Mutations in a minibinder against a Thiomicrorhabdus nucleoside deaminase

A loop aspartate, the last residue of a valine, glutamine, aspartate, aspartate run, marks a largely acidic site on a nucleoside deaminase from Thiomicrorhabdus. A helical minibinder of 90 residues is modelled against this site. All structures and binding effects described here are computed rather than measured.

Target sequence, possibly one domain of the enzyme: MNIEEMLKVAISEARTGLEEGGIPIGAALFSDDGTLLGKGHNRRVQDDDPAIHAETDAFRNAGRQTDYRKTVMVTTLSPCWYCSGLVRQFGIGTVIIGENETFKGGEDWLKENGVKVIVADNSECKQLLNQFIEKHPEIWNEDIGVPCECSNDEN

Starting binder: GRRRQRRELRATARVMEEIARALGDEEGLRLVERALRDIGNIEKMRKLVAHVIWSLAEQRRHPRYRRLRRKQRRAFKVWRRIFERWKRAQ

The predicted pose of the binder on its target:
């Protein structure tokens, strides 16, 4: 399965997330022979669980693997710091990123530490997320750790 | 079967209605009416559920937020199963 086909799986997950009312970010974990191991999407809104990012959802849905070194994590958006940590912790060898324009967290750290990083610069990934952010900027800001100006009086 | 699914869809719509009323969400209430009028229409239910989830998420400081979110999560588990099956059939 090529990069475009792998990314389509992640995009399909992002669209499902949007159709559910959530943030349209999707991901998938593949073996090096192109077998889909698991897929998922951001569920912070649907499941009221800010820890469920697309990458963590895909990773857990893949089930226990004994070796991640030749696996490929495909995601519609450049991974945040803790999802980048997941990639490093388990030795996921390759990350394919749909776009890094809207957000960029641990991408450079992954490159610097032996992870193969491929940025597809995919317009559909950008459009899905930007359309969501335009309509629901407060939900997006929450997901990236930016405080809401009207609600946070307990620091 | 179909009878069970229709009961589950009605129950889901009623939870979304309770949430929309608590939030003062007039658009949510219009979507409830449309979905209940045509209960087998999964696309109308999808629009309702997605809208109410957005509406509730934007009002996280609402006094009843935690209770409404618990109800929404329970209903959403049922809804997600139905919606995923419907999507695979498309």
């Amino acid at each position: 399965m090529n990069i475009e086909e792998m990314l389509k799986v992640a995009i399909s997950e992002a669209r499902t997330g949007l159709e559910e009312g959530g943030i349209p970010i999707g991901a998938a974990l593949f073996s090096d022979d192109g077998t889909l191991l698991g897929k998922g999407h951001n569920r912070r809104v649907q499941d009221d669980d800010p820890a469920i990012h697309a990458e963590t959802d895909a990773f857990r849905n893949a089930g226990r693997q004994t070796d991640y070194r030749k696996t490929v994590m495909v995601t519609t958006l450049s991974p945040c710091w803790y999802c980048s940590g997941l990639v490093r912790q388990f030795g996921i060898g390759t990350v394919i990123i749909g776009e890094n324009e809207t957000f960029k967290g641990g991408e450079d750290w992954l490159k610097e530490n032996g992870v193969k990083v491929i940025v597809a610069d995919n317009s559909e990934c950008k459009q899905l997320l930007n359309q969501f952010i335009e309509k629901h900027p407060e939900i997006w800001n929450e997901d990236i750790g930016v405080p809401c100006e009207c609600s946070n009086d307990e620091n | 079967g179909r009878r069970r699914q229709r009961r589950e869809l009605r129950a889901t719509a009623r939870v979304m209605e309770e949430i929309a009323r608590a939030l003062g969400d007039e658009e949510g209430l219009r979507l409830v009416e449309r979905a209940l009028r045509d209960i087998g229409n999964i696309e109308k239910m999808r629009k309702l559920v997605a809208h109410v989830i957005w509406s509730l998420a934007e009002q996280r400081r609402h006094p009843r937020y935690r209770r409404l979110r618990r109800k929404q999560r329970r209903a959403f588990k049922v809804w997600r199963r139905i919606f995923e099956r419907w999507k695979r059939a498309q």

The binder's third helix lies against target Glu19, Gly21, Val45, His136 and Ile139, and the following loop reaches Glu142. Its fourth helix presents basic side chains to target Glu19, Asp47 and Asp48. Each variant carries one binder mutation and is compared with the incumbent, the best design up to that point.

In the Gln72 to Met variant, the predicted bond with the target is stronger than in the starting design. Gln72, in the fourth helix, hydrogen bonds to the backbone of target Gln46, whereas methionine makes no persistent contact. The gain may be indirect: binder Ile53 now packs against target Gln46, and binder Arg46 hydrogen bonds to the backbone of target Glu19. This variant becomes the incumbent.

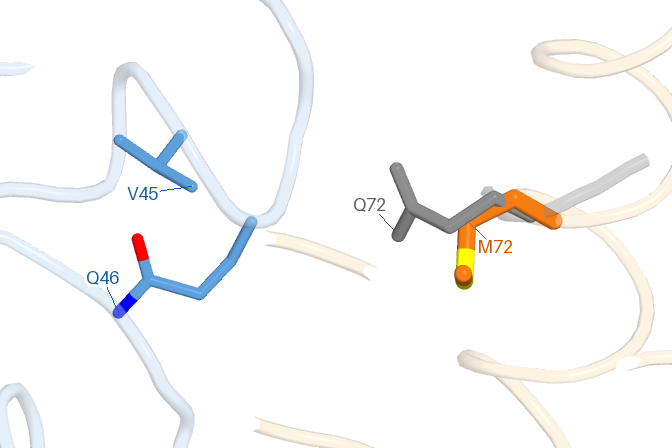
Gln72 to Met near target Val45 and Gln46, with the old side chain gray, the new one orange and target residues blue. These views use one predicted model apiece and draw its polar contacts as dashes; the description keeps to bonds found in a majority of the models.

For Phe83 to Ser, the computed result is much weaker binding. Phe83, late in the fourth helix, rests against target Glu19, and with serine no reliable complex is modelled. The small hydroxyl side chain probably cannot replace the ring's broad packing surface.

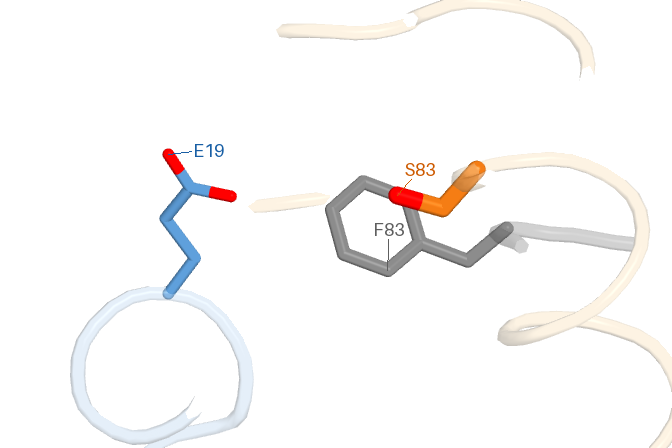
Phe83 to Ser beside target Glu19.

Gln59 to Lys likely leaves complex formation about the same. Neither side chain at this loop position holds a contact with the target, so the added positive charge apparently finds no partner. The incumbent keeps Gln59.

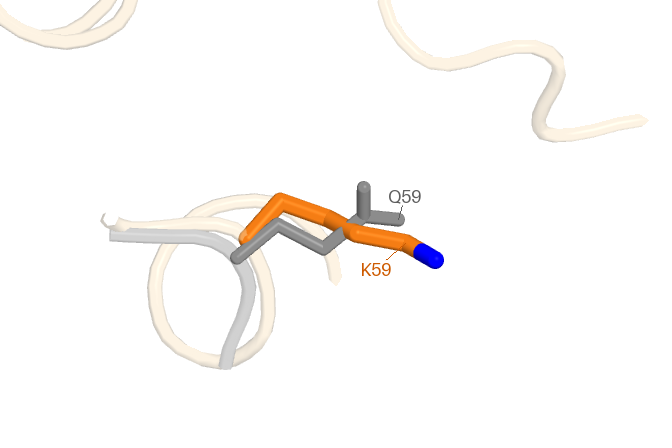
Gln59 to Lys, with no target residue near enough to draw.

Carrying Tyr65 to Glu, the binder is predicted to bind much like the incumbent. The fourth-helix tyrosine hydrogen bonds to target Asp48, while glutamate makes no lasting contact. That bond seems dispensable here, perhaps offset by shifts such as binder Ala57 settling against target Val45. Tyr65 stays.

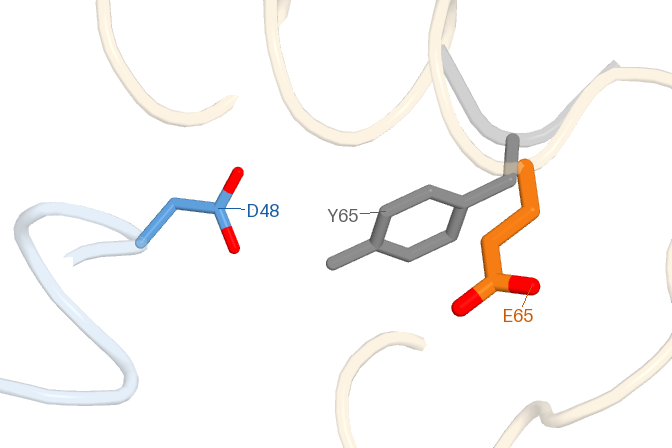
Tyr65 to Glu beside target Asp48.

In the Arg61 to Asn variant, the modelled association is about as strong as in the incumbent. The loop arginine only grazes target Cys148 and Cys150, and asparagine loses even that. Such marginal contacts appear to contribute little, and the mutation is not kept.

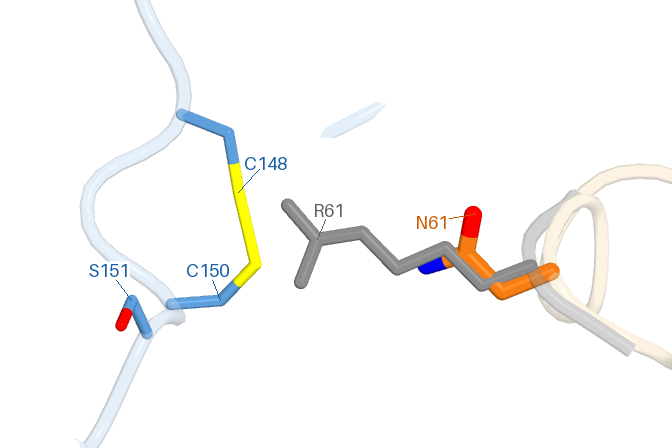
Arg61 to Asn near target Cys148, Cys150 and Ser151.

The calculation for Val52 to Ile gives weaker binding. Neither residue at this third-helix position steadily touches the target. Binder Trp54 loses its packing on target Ile139, but that also happens in both preceding, neutral variants, so the contacts do not explain the result.

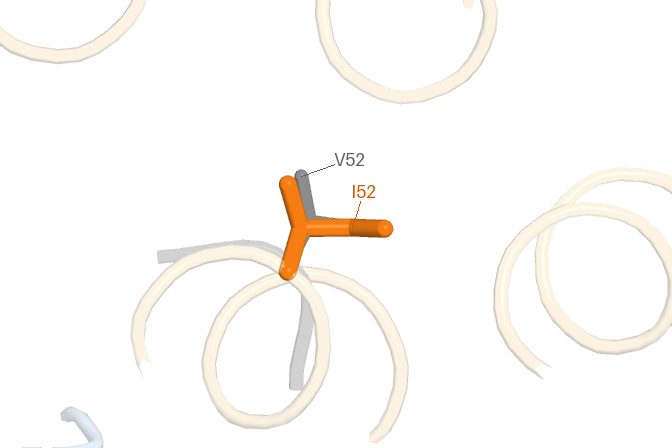
Val52 to Ile, with no target residue within drawing range.

Ile53 to His likely disfavors complex formation strongly. Ile53, in the third helix, packs against target Gly21, Val45 and Gln46, and the histidine variant has no dependable bound arrangement. A flat, polar ring is probably a poor match for the methyl groups and backbone surface offered here.

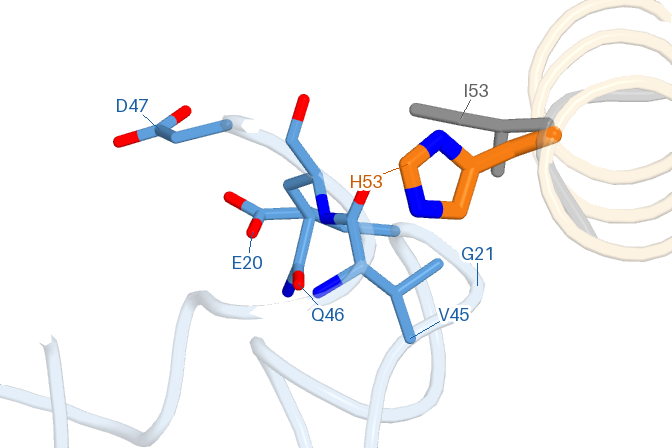
Ile53 to His, laid onto the incumbent's pose, among target Glu20, Gly21, Val45, Gln46 and Asp47.

With Tyr65 to Phe, the binder is expected to bind far worse than the incumbent. Phenylalanine lacks the hydroxyl that bonds to target Asp48, and the complex cannot be placed with confidence. Glutamate also gives up that bond at no evident cost, so its loss alone is an insufficient explanation. The position may need a polar group next to the charged target surface.

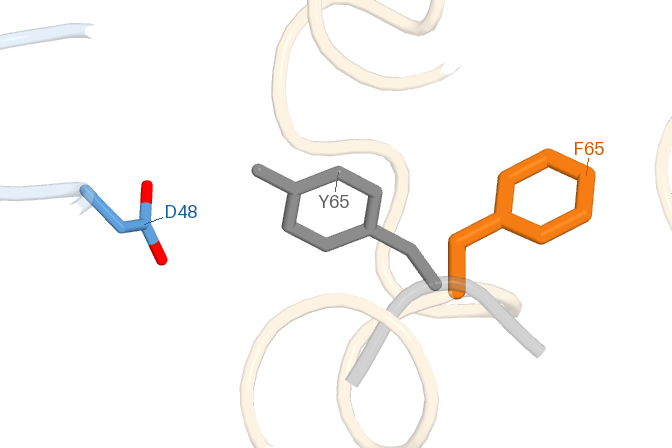
Tyr65 to Phe beside target Asp48.

In the Phe83 to Lys variant, predicted binding is far weaker than in the incumbent. Lysine could in principle pair with target Glu19, on which the ring packs, yet no credible pose emerges. Together with the serine result, this suggests that the position needs nonpolar packing surface more than a complementary charge.

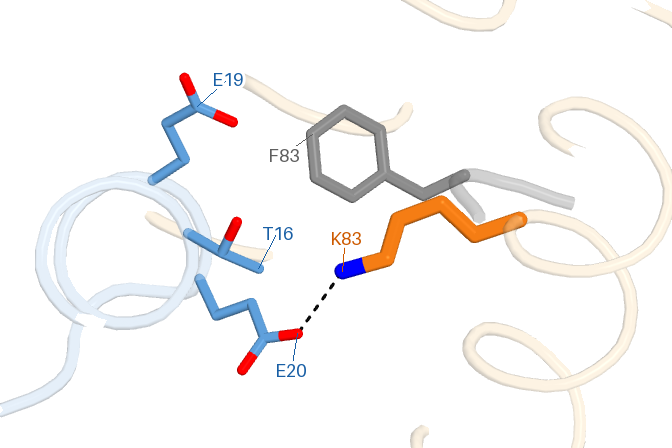
Phe83 to Lys near target Thr16, Glu19 and Glu20.

Computed binding for Lys87 to Ala is much weaker. Near the end of the fourth helix, Lys87 hydrogen bonds to target Thr16 and forms a salt bridge with Glu19. Alanine can do neither, and the model finds no settled complex, which suggests that the lysine anchors this end of the helix.

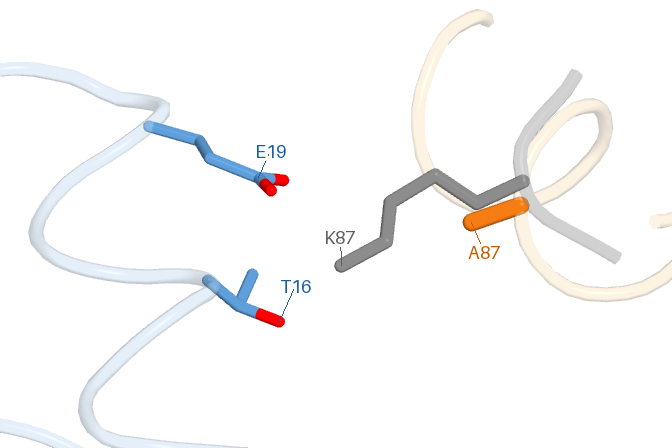
Lys87 to Ala beside target Thr16 and Glu19.

Ile53 to Leu likely favors complex formation. Leucine keeps the packing on target Val45 and Gln46, while Gly21 passes to binder Trp54, which packs on it and hydrogen bonds to its backbone. Binder Glu58 replaces Trp54 as the hydrogen-bond partner of target His136 and no longer sits close to the like-charged Glu138. Moving the side-chain branch outward may let the helix seat better. The new incumbent carries Met72 and Leu53.

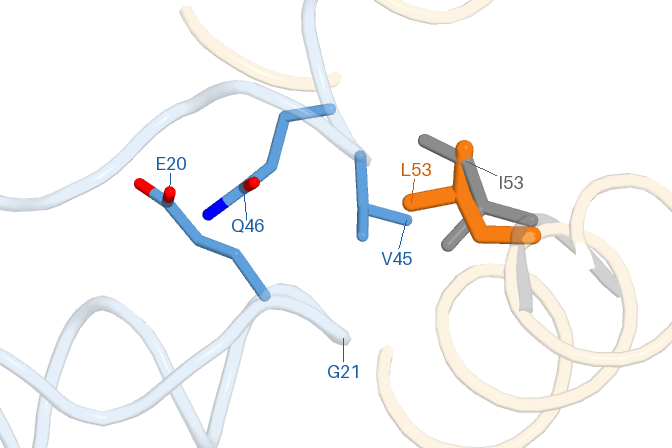
Ile53 to Leu among target Glu20, Gly21, Val45 and Gln46.

Carrying Arg60 to Leu, the binder is predicted to bind far worse than the incumbent. The loop arginine packs against target Glu142 and forms a salt bridge with it. Leucine offers that carboxylate no charge, a plausible reason why no trustworthy pose is obtained.

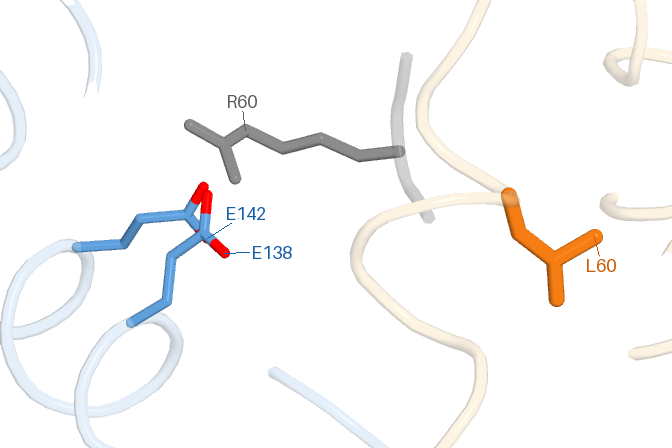
Arg60 to Leu, laid onto the incumbent's pose, near target Glu138 and Glu142.

In the Leu53 to Gln variant, the modelled interaction is far weaker than in the incumbent. Glutamine still packs on target Val45 but loses Gln46, and binder Arg46 and Arg69 each lose a hydrogen bond to the target backbone. New packing elsewhere does not appear to compensate. As with histidine, a polar side chain seems unsuited to this patch.

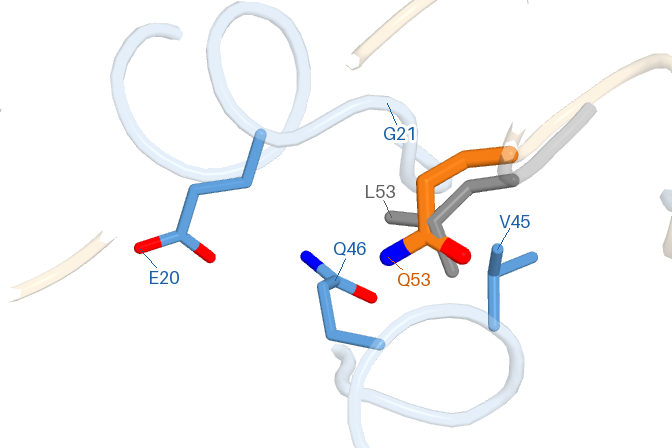
Leu53 to Gln among target Glu20, Gly21, Val45 and Gln46.

The prediction for Arg69 to Lys is weaker binding. From the fourth helix, Arg69 hydrogen bonds to the backbone of target Val45 and Gln46, packs on Asp48 and forms a salt bridge with it. Lysine retains only the packing. Its single amino group probably cannot span the partners that the branched guanidinium group reaches together.

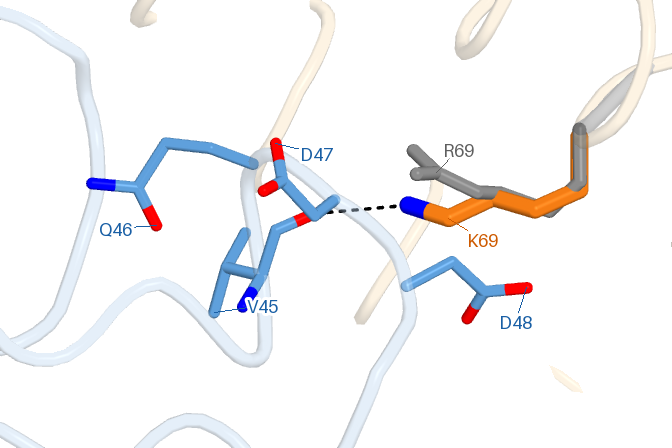
Arg69 to Lys beside target Val45, Gln46, Asp47 and Asp48.

Arg60 to Tyr is likely to hinder complex formation severely. Tyrosine only brushes target Glu142, and binder Tyr65 and Arg69 lose their hydrogen bonds to the target. Binder Arg61 takes over the salt bridge with Glu142 without rescuing the variant. Along with the leucine result, this suggests that the charge is needed at position 60 itself.

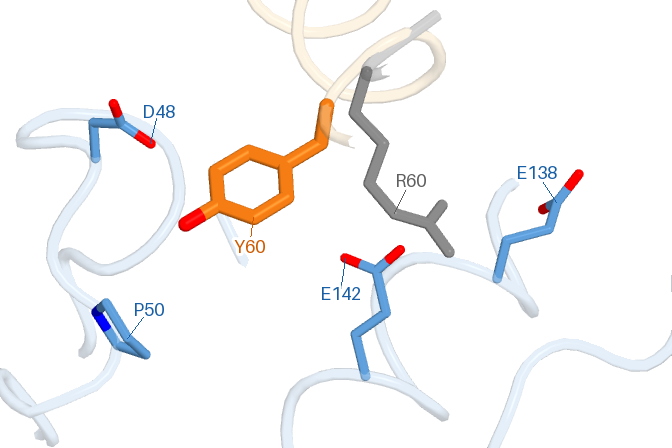
Arg60 to Tyr near target Asp48, Pro50, Glu138 and Glu142.

With Arg69 to His, the binder is expected to bind worse than the incumbent. Histidine keeps the backbone hydrogen bond to target Val45 and the packing on Asp48. Like lysine, it loses both the Asp48 salt bridge and the bond to the Gln46 backbone, and these shared losses may account for both results.

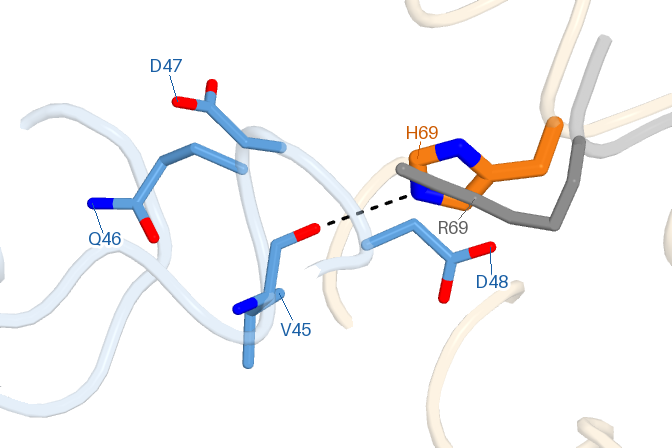
Arg69 to His beside target Val45, Gln46, Asp47 and Asp48.

In the Arg80 to Lys variant, the computed bond with the target is weaker than in the incumbent. Arg80, in the fourth helix, forms a salt bridge with target Asp47 while lying close to the like-charged Arg43. The shorter lysine loses the bridge but remains near Arg43, apparently keeping the repulsion without the compensating attraction.

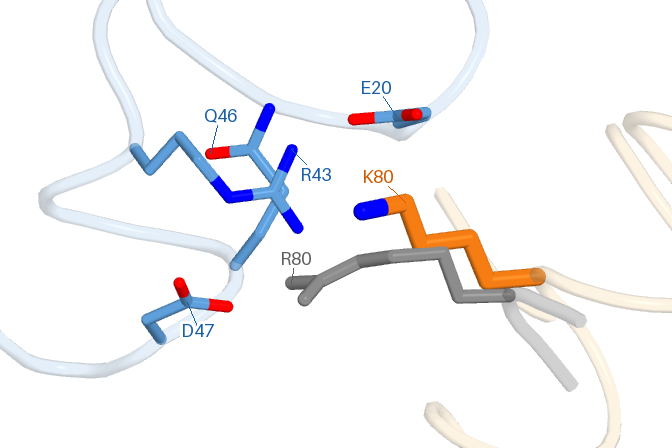
Arg80 to Lys near target Glu20, Arg43, Gln46 and Asp47.

For Trp54 to Leu, the calculation gives much tighter binding. The third-helix tryptophan packs on target Gly21 and His136 and hydrogen bonds to the Gly21 backbone. Leucine gives up that bond, keeps both packing contacts and adds target Phe132, while binder Glu58 gains packing on Ile139. The compact aliphatic side chain probably fits this recess better than the large indole. The mutation is kept.

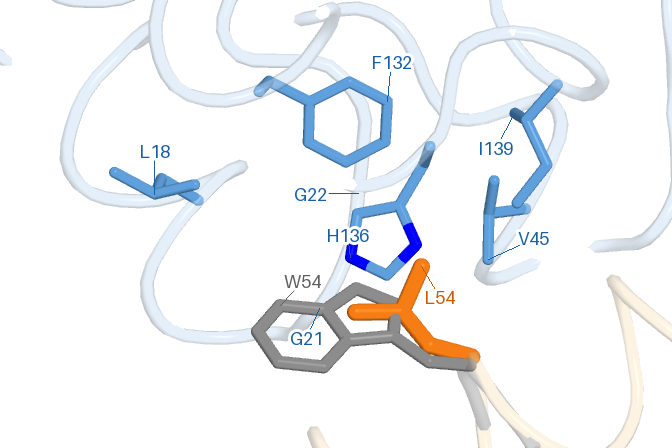
Trp54 to Leu among target Leu18, Gly21, Val45, Phe132, His136 and Ile139.

The best design overall combines Gln72 to Met, Ile53 to Leu and Trp54 to Leu. It is predicted to bind far better than the starting design, and its interface is modelled with confidence.

Final binder: GRRRQRRELRATARVMEEIARALGDEEGLRLVERALRDIGNIEKMRKLVAHVLLSLAEQRRHPRYRRLRRKMRRAFKVWRRIFERWKRAQ

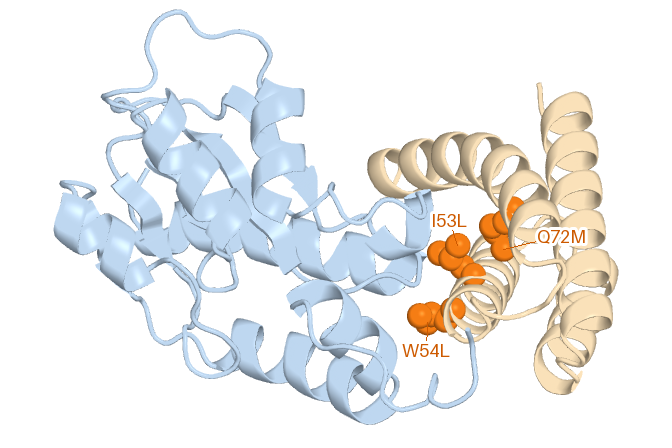
The final complex, with the target pale blue, the binder pale orange and the side chains that differ from the start as orange spheres.

Against this target, the predictions favor a small aliphatic core with charged anchors around it. Leucines at binder positions 53 and 54 cover target Gly21, Val45, Gln46, Phe132 and His136, and Phe83 supplies a ring against Glu19 and Glu20. The anchors are binder Arg60 for target Glu142, Arg69 for Asp48 and the nearby backbone, Arg80 for Asp47, and Lys87 for Thr16 and Glu19. Binder Arg46, Glu58 and Phe76 also contact the target but are untested. Methionine is preferred to glutamine at 72, position 65 accepts tyrosine or glutamate, and positions 59 and 61 tolerate the polar replacements tried. The predictions argue against polar residues at 53 or 83, the bulk of tryptophan at 54, phenylalanine at 65, isoleucine at 52, and removing an anchor's charge. At 69 and 80, even lysine is expected to be an inadequate substitute for arginine.